Target: glycine cleavage system H protein from a Planctomycetota bacterium.

Target sequence: MTQHYLPTHEWARQDGATVTIGLSAFAAGEVGEVIHVQLPDVGTKVARGKACAEIESVKSVNDYYSPVDGEVVEVNEAVKANPELLNSDPAGKGWFVKVKPTSAKPLDGLMNEADYQKQIRK

Starting minibinder: SLREYRRQLAAAERNFDRILERLRAVRRKMAEAAAEGAPEGEQRELAEQEAKLINILRYLMDAIIGYIEQIEELQ

Structure prediction before any mutation:
């Protein structure tokens, strides 16, 4: 169960029938201390590459783009209540939402970890 | 662009208000902890939270001023 990435630093991980999505540790470091996250509600339709959330930090407000197509089925209330989780545990407790995908292979076309690590080292 | 600077300014202003509210809450907890004679470790942790929030407010104020200046230059 490895994470796959958009070039804009969003990650996706398939956990059985759903896909969990979040922001990479690299991007969480770049945005600085997170003050607020605006996440979509359960039932929201999301599409790969389309903005579905916002991340507000000390440095800026940034759009978050969905790495997958589908429908939101779970929202992480912990990261909404404690946005600093995005800085301290972005790949774990800092997850954003779980998506029921519309594709049998929802991660196809995303960067694997190795390719993503090459991108962020540049 | 003027639109992007205005978006960033609005977010910085809203976040300033959020952090100020959190700072007031931490200061209330500090007052309570002092009155109750709470352990020194708890009081120190609250003071560290206060210091961090003050630093965030300073950064946000600097950002707000910068965005206002950029907006004025573009009008």
């Amino acid at each position: 169960m490895t994470q796959h990435y958009l070039p804009t630093h969003e990650w996706a991980r398939q956990d059985g029938a759903t896909v969990t999505i979040g922001l990479s540790a690299f991007a969480a470091g770049e945005v600085g201390e997170v003050i607020h996250v605006q996440l979509p509600d359960v039932g929201t339709k999301v599409a790969r590459g389309k903005a579905c959330a916002e991340i507000e930090s000390v440095k800026s407000v940034n759009d978050y783009y969905s790495p997958v197509d589908g429908e939101v089925v779970e929202v992480n209330e912990a990261v909404k209540a404690n946005p600093e989780l995005l800085n301290s545990d972005p790949a774990g407790k800092g997850w954003f939402v779980k998506v029921k995908p519309t594709s049998a292979k929802p991660l196809d076309g995303l960067m694997n970890e190795a390719d993503y690590q090459k991108q962020i080292r540049k | 662009s003027l639109r992007e600077y205005r978006r960033q300014l609005a977010a910085a202003e809203r976040n300033f208000d959020r952090i100020l509210e959190r700072l007031r809450a931490v200061r209330r907890k500090m007052a309570e902890a002092a009155a109750e004679g709470a352990p020194e470790g708890e009081q120190r942790e609250l003071a560290e939270q206060e210091a961090k929030l003050i630093n965030i407010l300073r950064y946000l104020m600097d950002a707000i001023i910068g965005y206002i200046e950029q907006i004025e230059e573009l009008q």

All structures and binding effects described here are computed, not measured.

## Variant 1

Together, p.Asn15Gln, p.Arg18Glu, p.Arg22Gln and p.Tyr59Gln give a far poorer predicted binder than the starting design. On helix 1, binder Asn15 and Arg18 originally engage target Glu56, while Arg22 hydrogen-bonds to the backbone of target Ile35. On helix 2, binder Tyr59 lies against target Val58 and Lys59. The variant cannot be placed reliably. Charge reversal beside target Glu56 is a plausible cause, though no mutation is isolated.

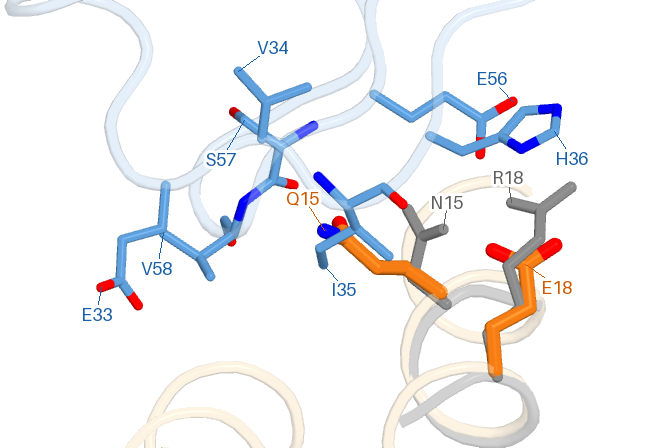
Mutations p.Asn15Gln and p.Arg18Glu laid onto the earlier pose near target Ile35, His36 and Glu56, with old side chains gray, new ones orange and target residues blue. Dashes in these pictures mark polar contacts in a single prediction; the text follows the consensus of the predictions, so the two can differ.

## Variant 2

The combination of p.Ile19Val, p.Ile56Tyr, p.Ala63Val and p.Gly66Asp is expected to enhance affinity greatly over the starting design. Binder Val19 preserves the contact with target Ile35. On helix 2, Tyr56 still meets target Val58 and adds packing and a hydrogen bond with target Glu33. Binder Val63 grazes target Val58 and Lys59, binder Asp66 makes no lasting contact, and binder Lys52 switches its salt bridge from target Glu33 to Glu84.

Tyrosine's ring and hydroxyl may suit this mixed nonpolar and acidic patch, but the credit belongs to the set. All four mutations carry forward in the running best.

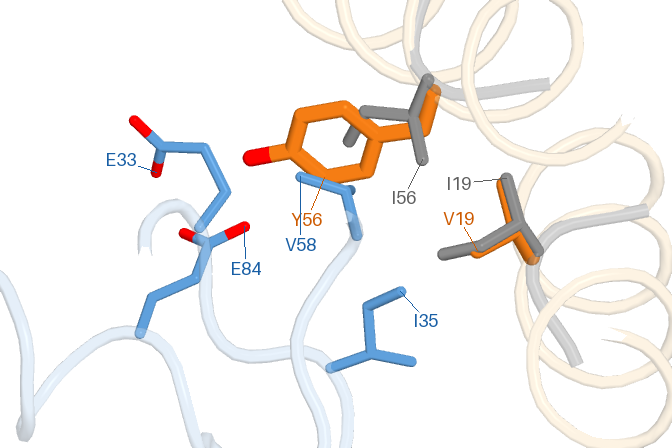
Mutations p.Ile56Tyr and p.Ile19Val with target Glu33, Ile35, Val58 and Glu84.

## Variant 3

For p.Val19Glu, the predicted effect is strongly negative. Binder Val19 rests against target Ile35, and with glutamate there no dependable pose emerges. Pressing a carboxylate against a hydrophobic side chain probably costs it water without supplying a polar partner.

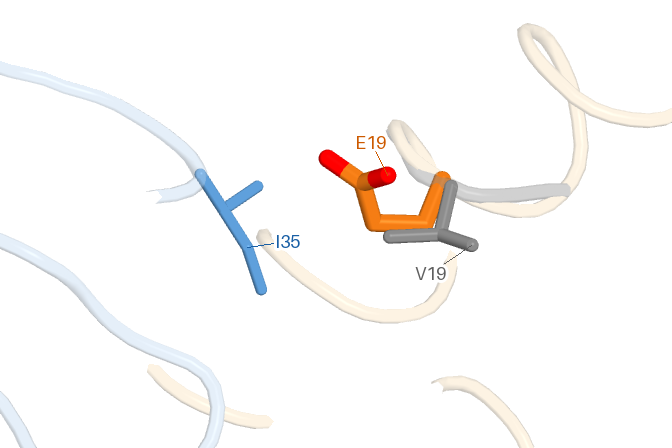
Mutation p.Val19Glu overlaid on the earlier pose beside target Ile35.

## Variant 4

Combining p.Glu4Tyr, p.Arg18Glu, p.Glu21Gln and p.Arg22Gln is computed to be highly unfavorable. Binder Glu4 and Glu21 have no persistent target contacts. Binder Arg18, however, packs against target Ile35 and His36, hydrogen-bonds to that histidine and pairs with target Glu56, while binder Arg22 holds the target backbone. The variant's placement is uncertain, and the lost arginines are the likeliest explanation.

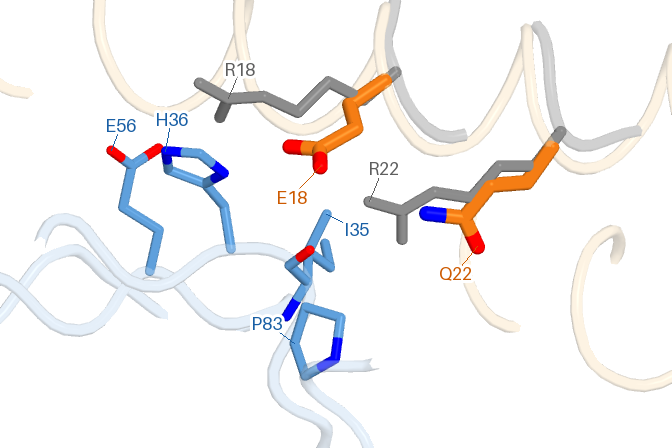
Mutations p.Arg18Glu and p.Arg22Gln on the earlier pose, with target Ile35, His36 and Glu56.

## Variant 5

A much poorer predicted binder results from p.Arg7Gln, p.Arg22Tyr, p.Tyr56Ile and p.Leu60Val. In the running best, Arg7 forms salt bridges with target Glu54 and Asp63, and binder Leu60 touches target Ile35 and Val58. Glutamine lacks the charge, valine has less reach, and isoleucine cannot replace the side-chain hydrogen bond to target Glu33. With no trustworthy pose, any of the four mutations could contribute.

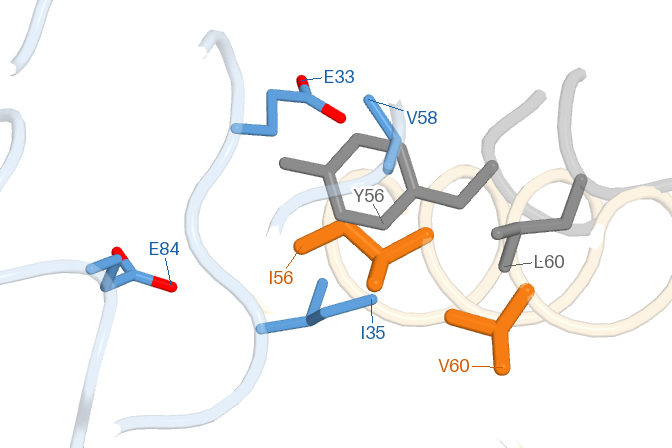
Mutations p.Tyr56Ile and p.Leu60Val near target Glu33, Ile35 and Val58.

## Variant 6

Mutations p.Arg7Gln, p.Arg14His, p.Arg22Pro and p.Leu60Gln are expected to reduce affinity sharply. Binder Arg7 and Arg14 normally pair with the acidic target strand residues Glu54, Asp63 and Glu56. The new contacts are unresolved. Beyond the lost charges, proline may distort helix 1, and glutamine puts a polar group where leucine supplies nonpolar packing.

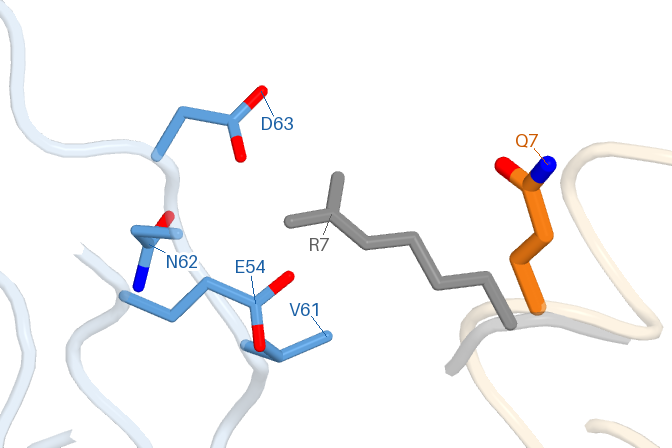
Mutation p.Arg7Gln superimposed on the earlier pose near target Glu54, Val61 and Asp63.

## Variant 7

With p.Gln8Lys, p.Tyr56Ala, p.Tyr59Arg and p.Val63Ala, the predicted effect is large and negative. Binder Lys8 loses glutamine's contact with target Ser60 and its hydrogen bond to the target Val61 backbone. Binder Ala56 only brushes target Glu33, and binder Ala63 disengages. Elsewhere, binder Arg7 and Ala11 stop packing against target Val61, and binder Lys52 loses target Glu84. Binder Arg59 keeps contact with target Val58 and gains a salt bridge to Glu33, apparently too little to offset these losses.

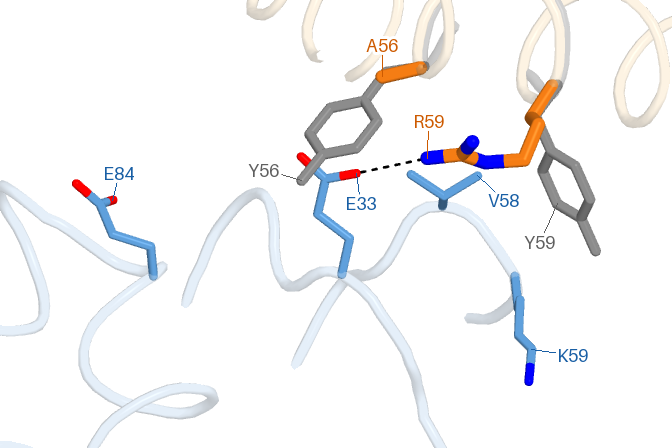
Mutations p.Tyr59Arg and p.Tyr56Ala with target Glu33, Val58 and Lys59.

## Variant 8

On its own, p.Asn15Arg makes a far poorer predicted binder. Binder Asn15 sits against target Ile35 and hydrogen-bonds to target Glu56. Arginine might seem a good partner for that acid, yet the variant finds no convincing pose. The site may have room only for a short polar side chain.

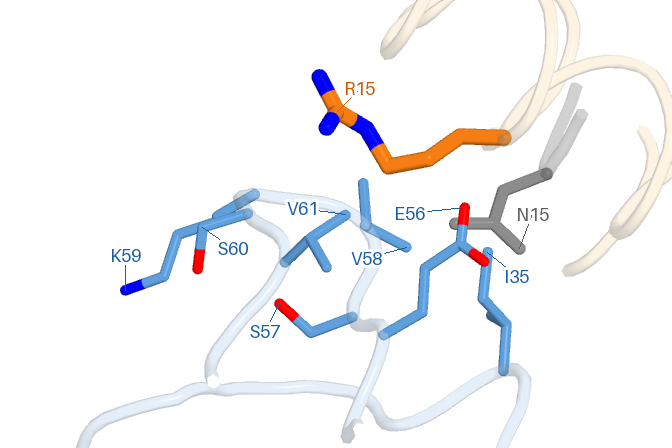
Mutation p.Asn15Arg among target Ile35, Glu56, Ser57 and Val58.

## Variant 9

The set p.Arg7Val, p.Gln8Phe, p.Tyr59Val and p.Val63Glu is computed to be very unfavorable. Nonpolar side chains cannot reproduce the salt bridges of binder Arg7 or the hydrogen bond from binder Gln8 to target Val61. The other two mutations alter the surface facing target Val58 and Lys59. The binding geometry is unsettled, and the individual effects cannot be separated.

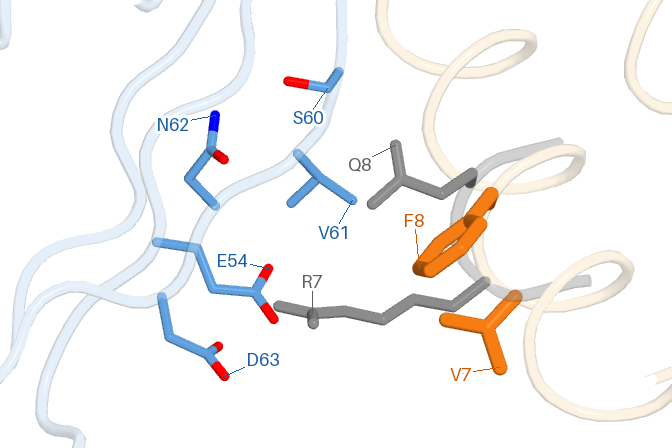
Mutations p.Gln8Phe and p.Arg7Val placed on the earlier pose by target Glu54, Ser60, Val61 and Asp63.

## Variant 10

Introducing p.Arg7Glu, p.Arg18Glu, p.Tyr56Leu and p.Val63Lys is expected to reduce affinity substantially. Both binder arginines pair with target carboxylates, so the reversals probably turn attraction into repulsion. Leucine also lacks the hydroxyl that binder Tyr56 offers target Glu33. No reliable complex is available to confirm either explanation.

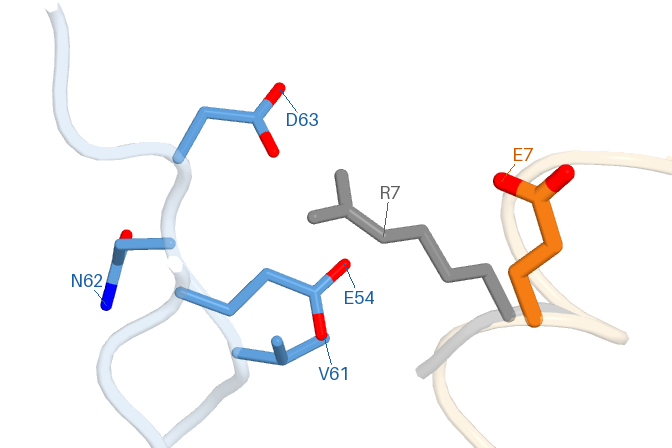
Mutation p.Arg7Glu on the earlier pose, alongside target Glu54, Val61 and Asp63.

## Variant 11

The predicted effect of p.Asn15Ile is strongly negative. Isoleucine could in principle pack against target Ile35, but its side chain cannot donate asparagine's hydrogen bond to target Glu56. The pose becomes uncertain, suggesting that nonpolar character is no substitute for this small amide.

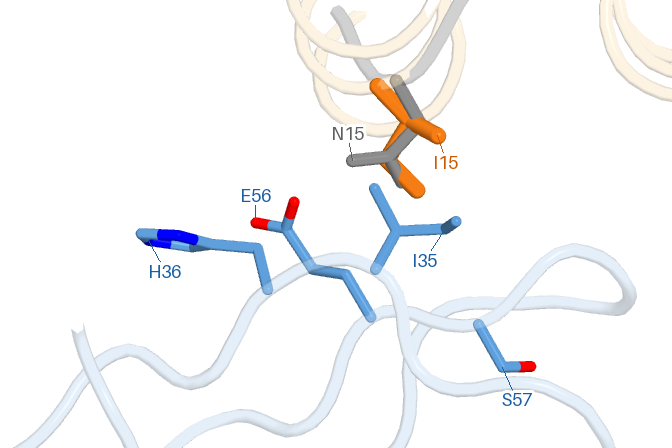
Mutation p.Asn15Ile beside target Ile35, His36 and Glu56.

## Variant 12

A variant carrying p.Ala11Leu, p.Arg18Thr, p.Tyr56Thr and p.Tyr59Phe is a much poorer predicted binder. It has no well-defined placement. Leucine may crowd target Val61, where binder Ala11 fits. The short threonines seem unlikely to replace binder Arg18 at target His36 and Glu56, or binder Tyr56 at target Glu33. Phenylalanine removes only a hydroxyl, but its share is unknown.

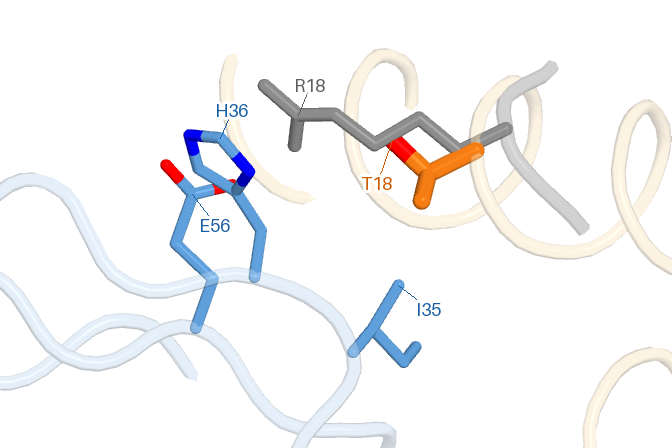
Mutation p.Arg18Thr overlaid on the earlier pose with target Ile35, His36 and Glu56.

## Variant 13

Mutation p.Gln8His is computed to be highly unfavorable. Binder His8 retains both the contact with target Ser60 and the hydrogen bond to the target Val61 backbone, and it adds packing against that valine. The only contact lost is between binder Arg18 and target Ile35. These small differences do not explain so large a drop.

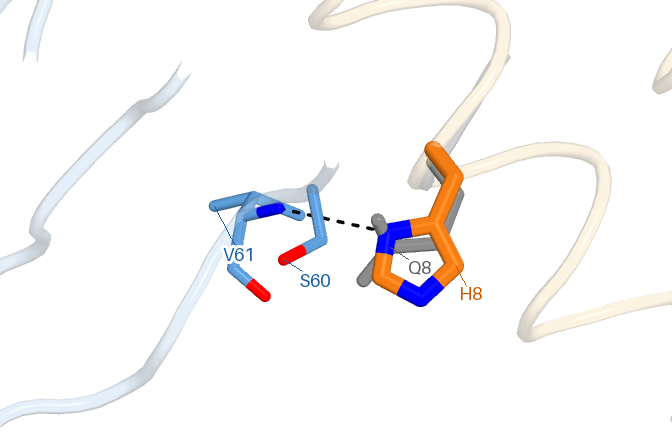
Mutation p.Gln8His next to target Ser60 and Val61.

## Variant 14

A steep reduction in affinity is expected from p.Arg7Tyr. Binder Arg7 bridges target Glu54 and Asp63 while lying against target Val61, and the tyrosine variant cannot be positioned with confidence. A neutral ring offers packing but no salt bridge, so this isolated mutation suggests that arginine's charge and flexible reach matter.

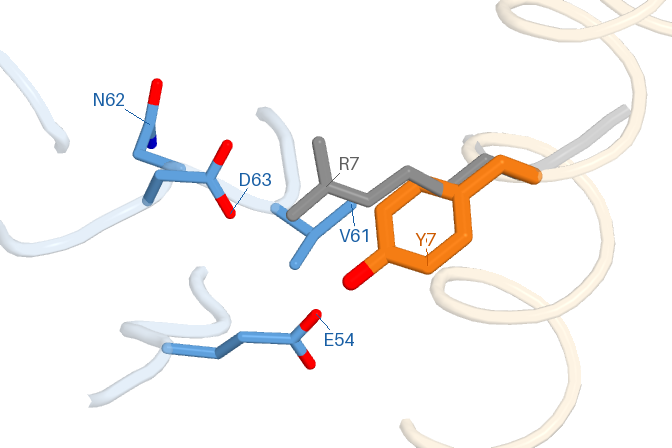
Mutation p.Arg7Tyr laid onto the earlier pose near target Glu54, Val61 and Asp63.

## Variant 15

Taken together, p.Asn15Glu, p.Arg18Pro, p.Val19Ala and p.Tyr59Ile have a strongly negative predicted effect. The binder adopts a different pose. Its Glu15 meets target Leu6 and pairs with target Arg48, its Ile59 touches target Thr8, and its Pro18 and Ala19 have no stable partners. Replacing three residues that surround target Ile35, one with a helix-breaking proline, probably undoes the original fit.

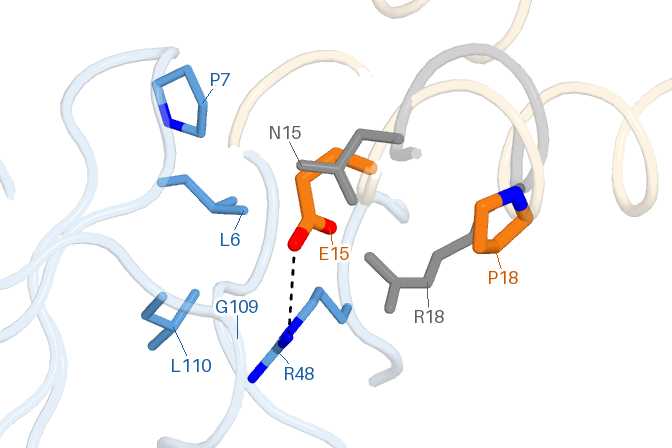
Mutations p.Asn15Glu and p.Arg18Pro near target Leu6, Pro7 and Arg48, with the old binder laid onto the new pose.

## Variant 16

With p.Asn15Phe, the design is a far poorer predicted binder. No credible pose remains. The ring is much bulkier than asparagine and cannot replace its hydrogen bond to target Glu56. Alongside the arginine and isoleucine results, this suggests that binder position 15 depends on both compact shape and hydrogen bonding.

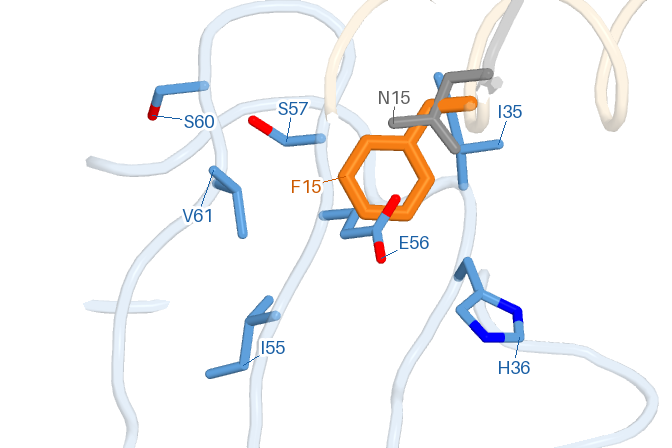
Mutation p.Asn15Phe on the earlier pose, among target Ile35, Glu56 and Val61.

## Variant 17

With p.Tyr59Glu, the design is a better predicted binder. On helix 2, binder Glu59 keeps the packing against target Val58, loses that against target Lys59, and sits near the like-charged target Glu33. Binder Tyr56 still touches that acid but no longer hydrogen-bonds to it. The contacts do not account for the gain, although the aromatic ring at binder position 59 appears dispensable. This variant becomes the running best.

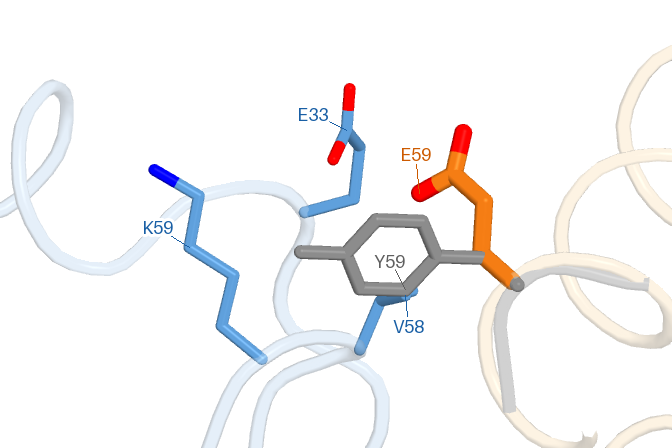
Mutation p.Tyr59Glu with target Glu33, Val58 and Lys59.

## Variant 18

Against the new running best, p.Asn15Gln, p.Arg18Glu, p.Tyr56Leu and p.Glu59Gln are computed to be very unfavorable. Binder Gln59 removes a like charge near target Glu33, but the variant also changes binder Asn15 and Arg18, both partners of target Glu56, and removes the ring covering target Glu33 and Val58. Its pose is indeterminate. The helix 1 pair, shared with variant 1, is a reasonable suspect.

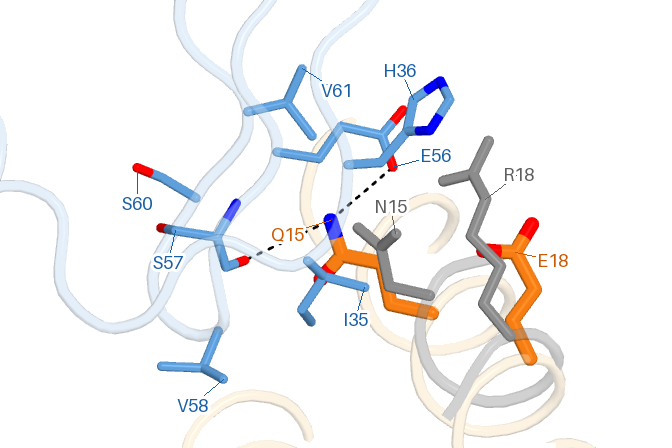
Mutations p.Asn15Gln and p.Arg18Glu near target Ile35, His36 and Glu56.

## Variant 19

Mutation p.Ala11Gln is expected to reduce affinity greatly. The methyl group of binder Ala11 nestles against target Val61, and the glutamine variant has no secure placement. A longer, polar side chain probably keeps helix 1 from lying close to the target strand.

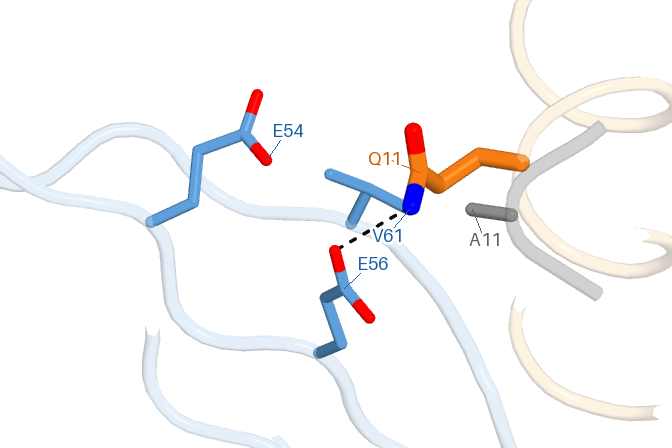
Mutation p.Ala11Gln beside target Glu54, Glu56 and Val61.

## Final design

The overall best is variant 17, a far better predicted binder than the starting design, with a confidently modelled interface. It carries p.Ile19Val, p.Ile56Tyr, p.Tyr59Glu, p.Ala63Val and p.Gly66Asp.

Final sequence: SLREYRRQLAAAERNFDRVLERLRAVRRKMAEAAAEGAPEGEQRELAEQEAKLINYLRELMDVIIDYIEQIEELQ

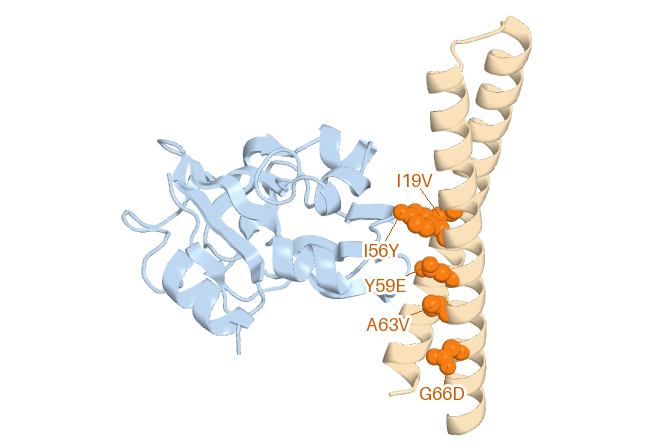
The final complex, with the target pale blue, the binder pale orange and side chains that differ from the start as orange spheres.

## What this target wants

The predictions favor a binder whose helix 1 presents positive charge to the target's acidic strands: Arg7 to target Glu54 and Asp63, and Arg14 and Arg18 to target Glu56. Binder Gln8 and Arg22 add hydrogen bonds to the target backbone at Val61 and Ile35, respectively. Single mutations support keeping binder Arg7 and Gln8, whereas the other arginines change only in combinations.

Between these residues, compact side chains are favored: binder Ala11 against target Val61, binder Asn15 between target Ile35 and Glu56, and a nonpolar residue such as binder Val19 against target Ile35.

On helix 2, the favored design covers target Val58 with binder Tyr56, Glu59 and Leu60, and pairs binder Lys52 with target Glu84. The tyrosine's benefit is not isolated, and the glutamate's is isolated but unexplained.

The predictions argue against acidic replacements for the interface arginines, extra bulk at binder positions 11 and 15, and a negative charge at binder position 19. Prolines in helix 1 also look risky, though they appear only alongside other mutations.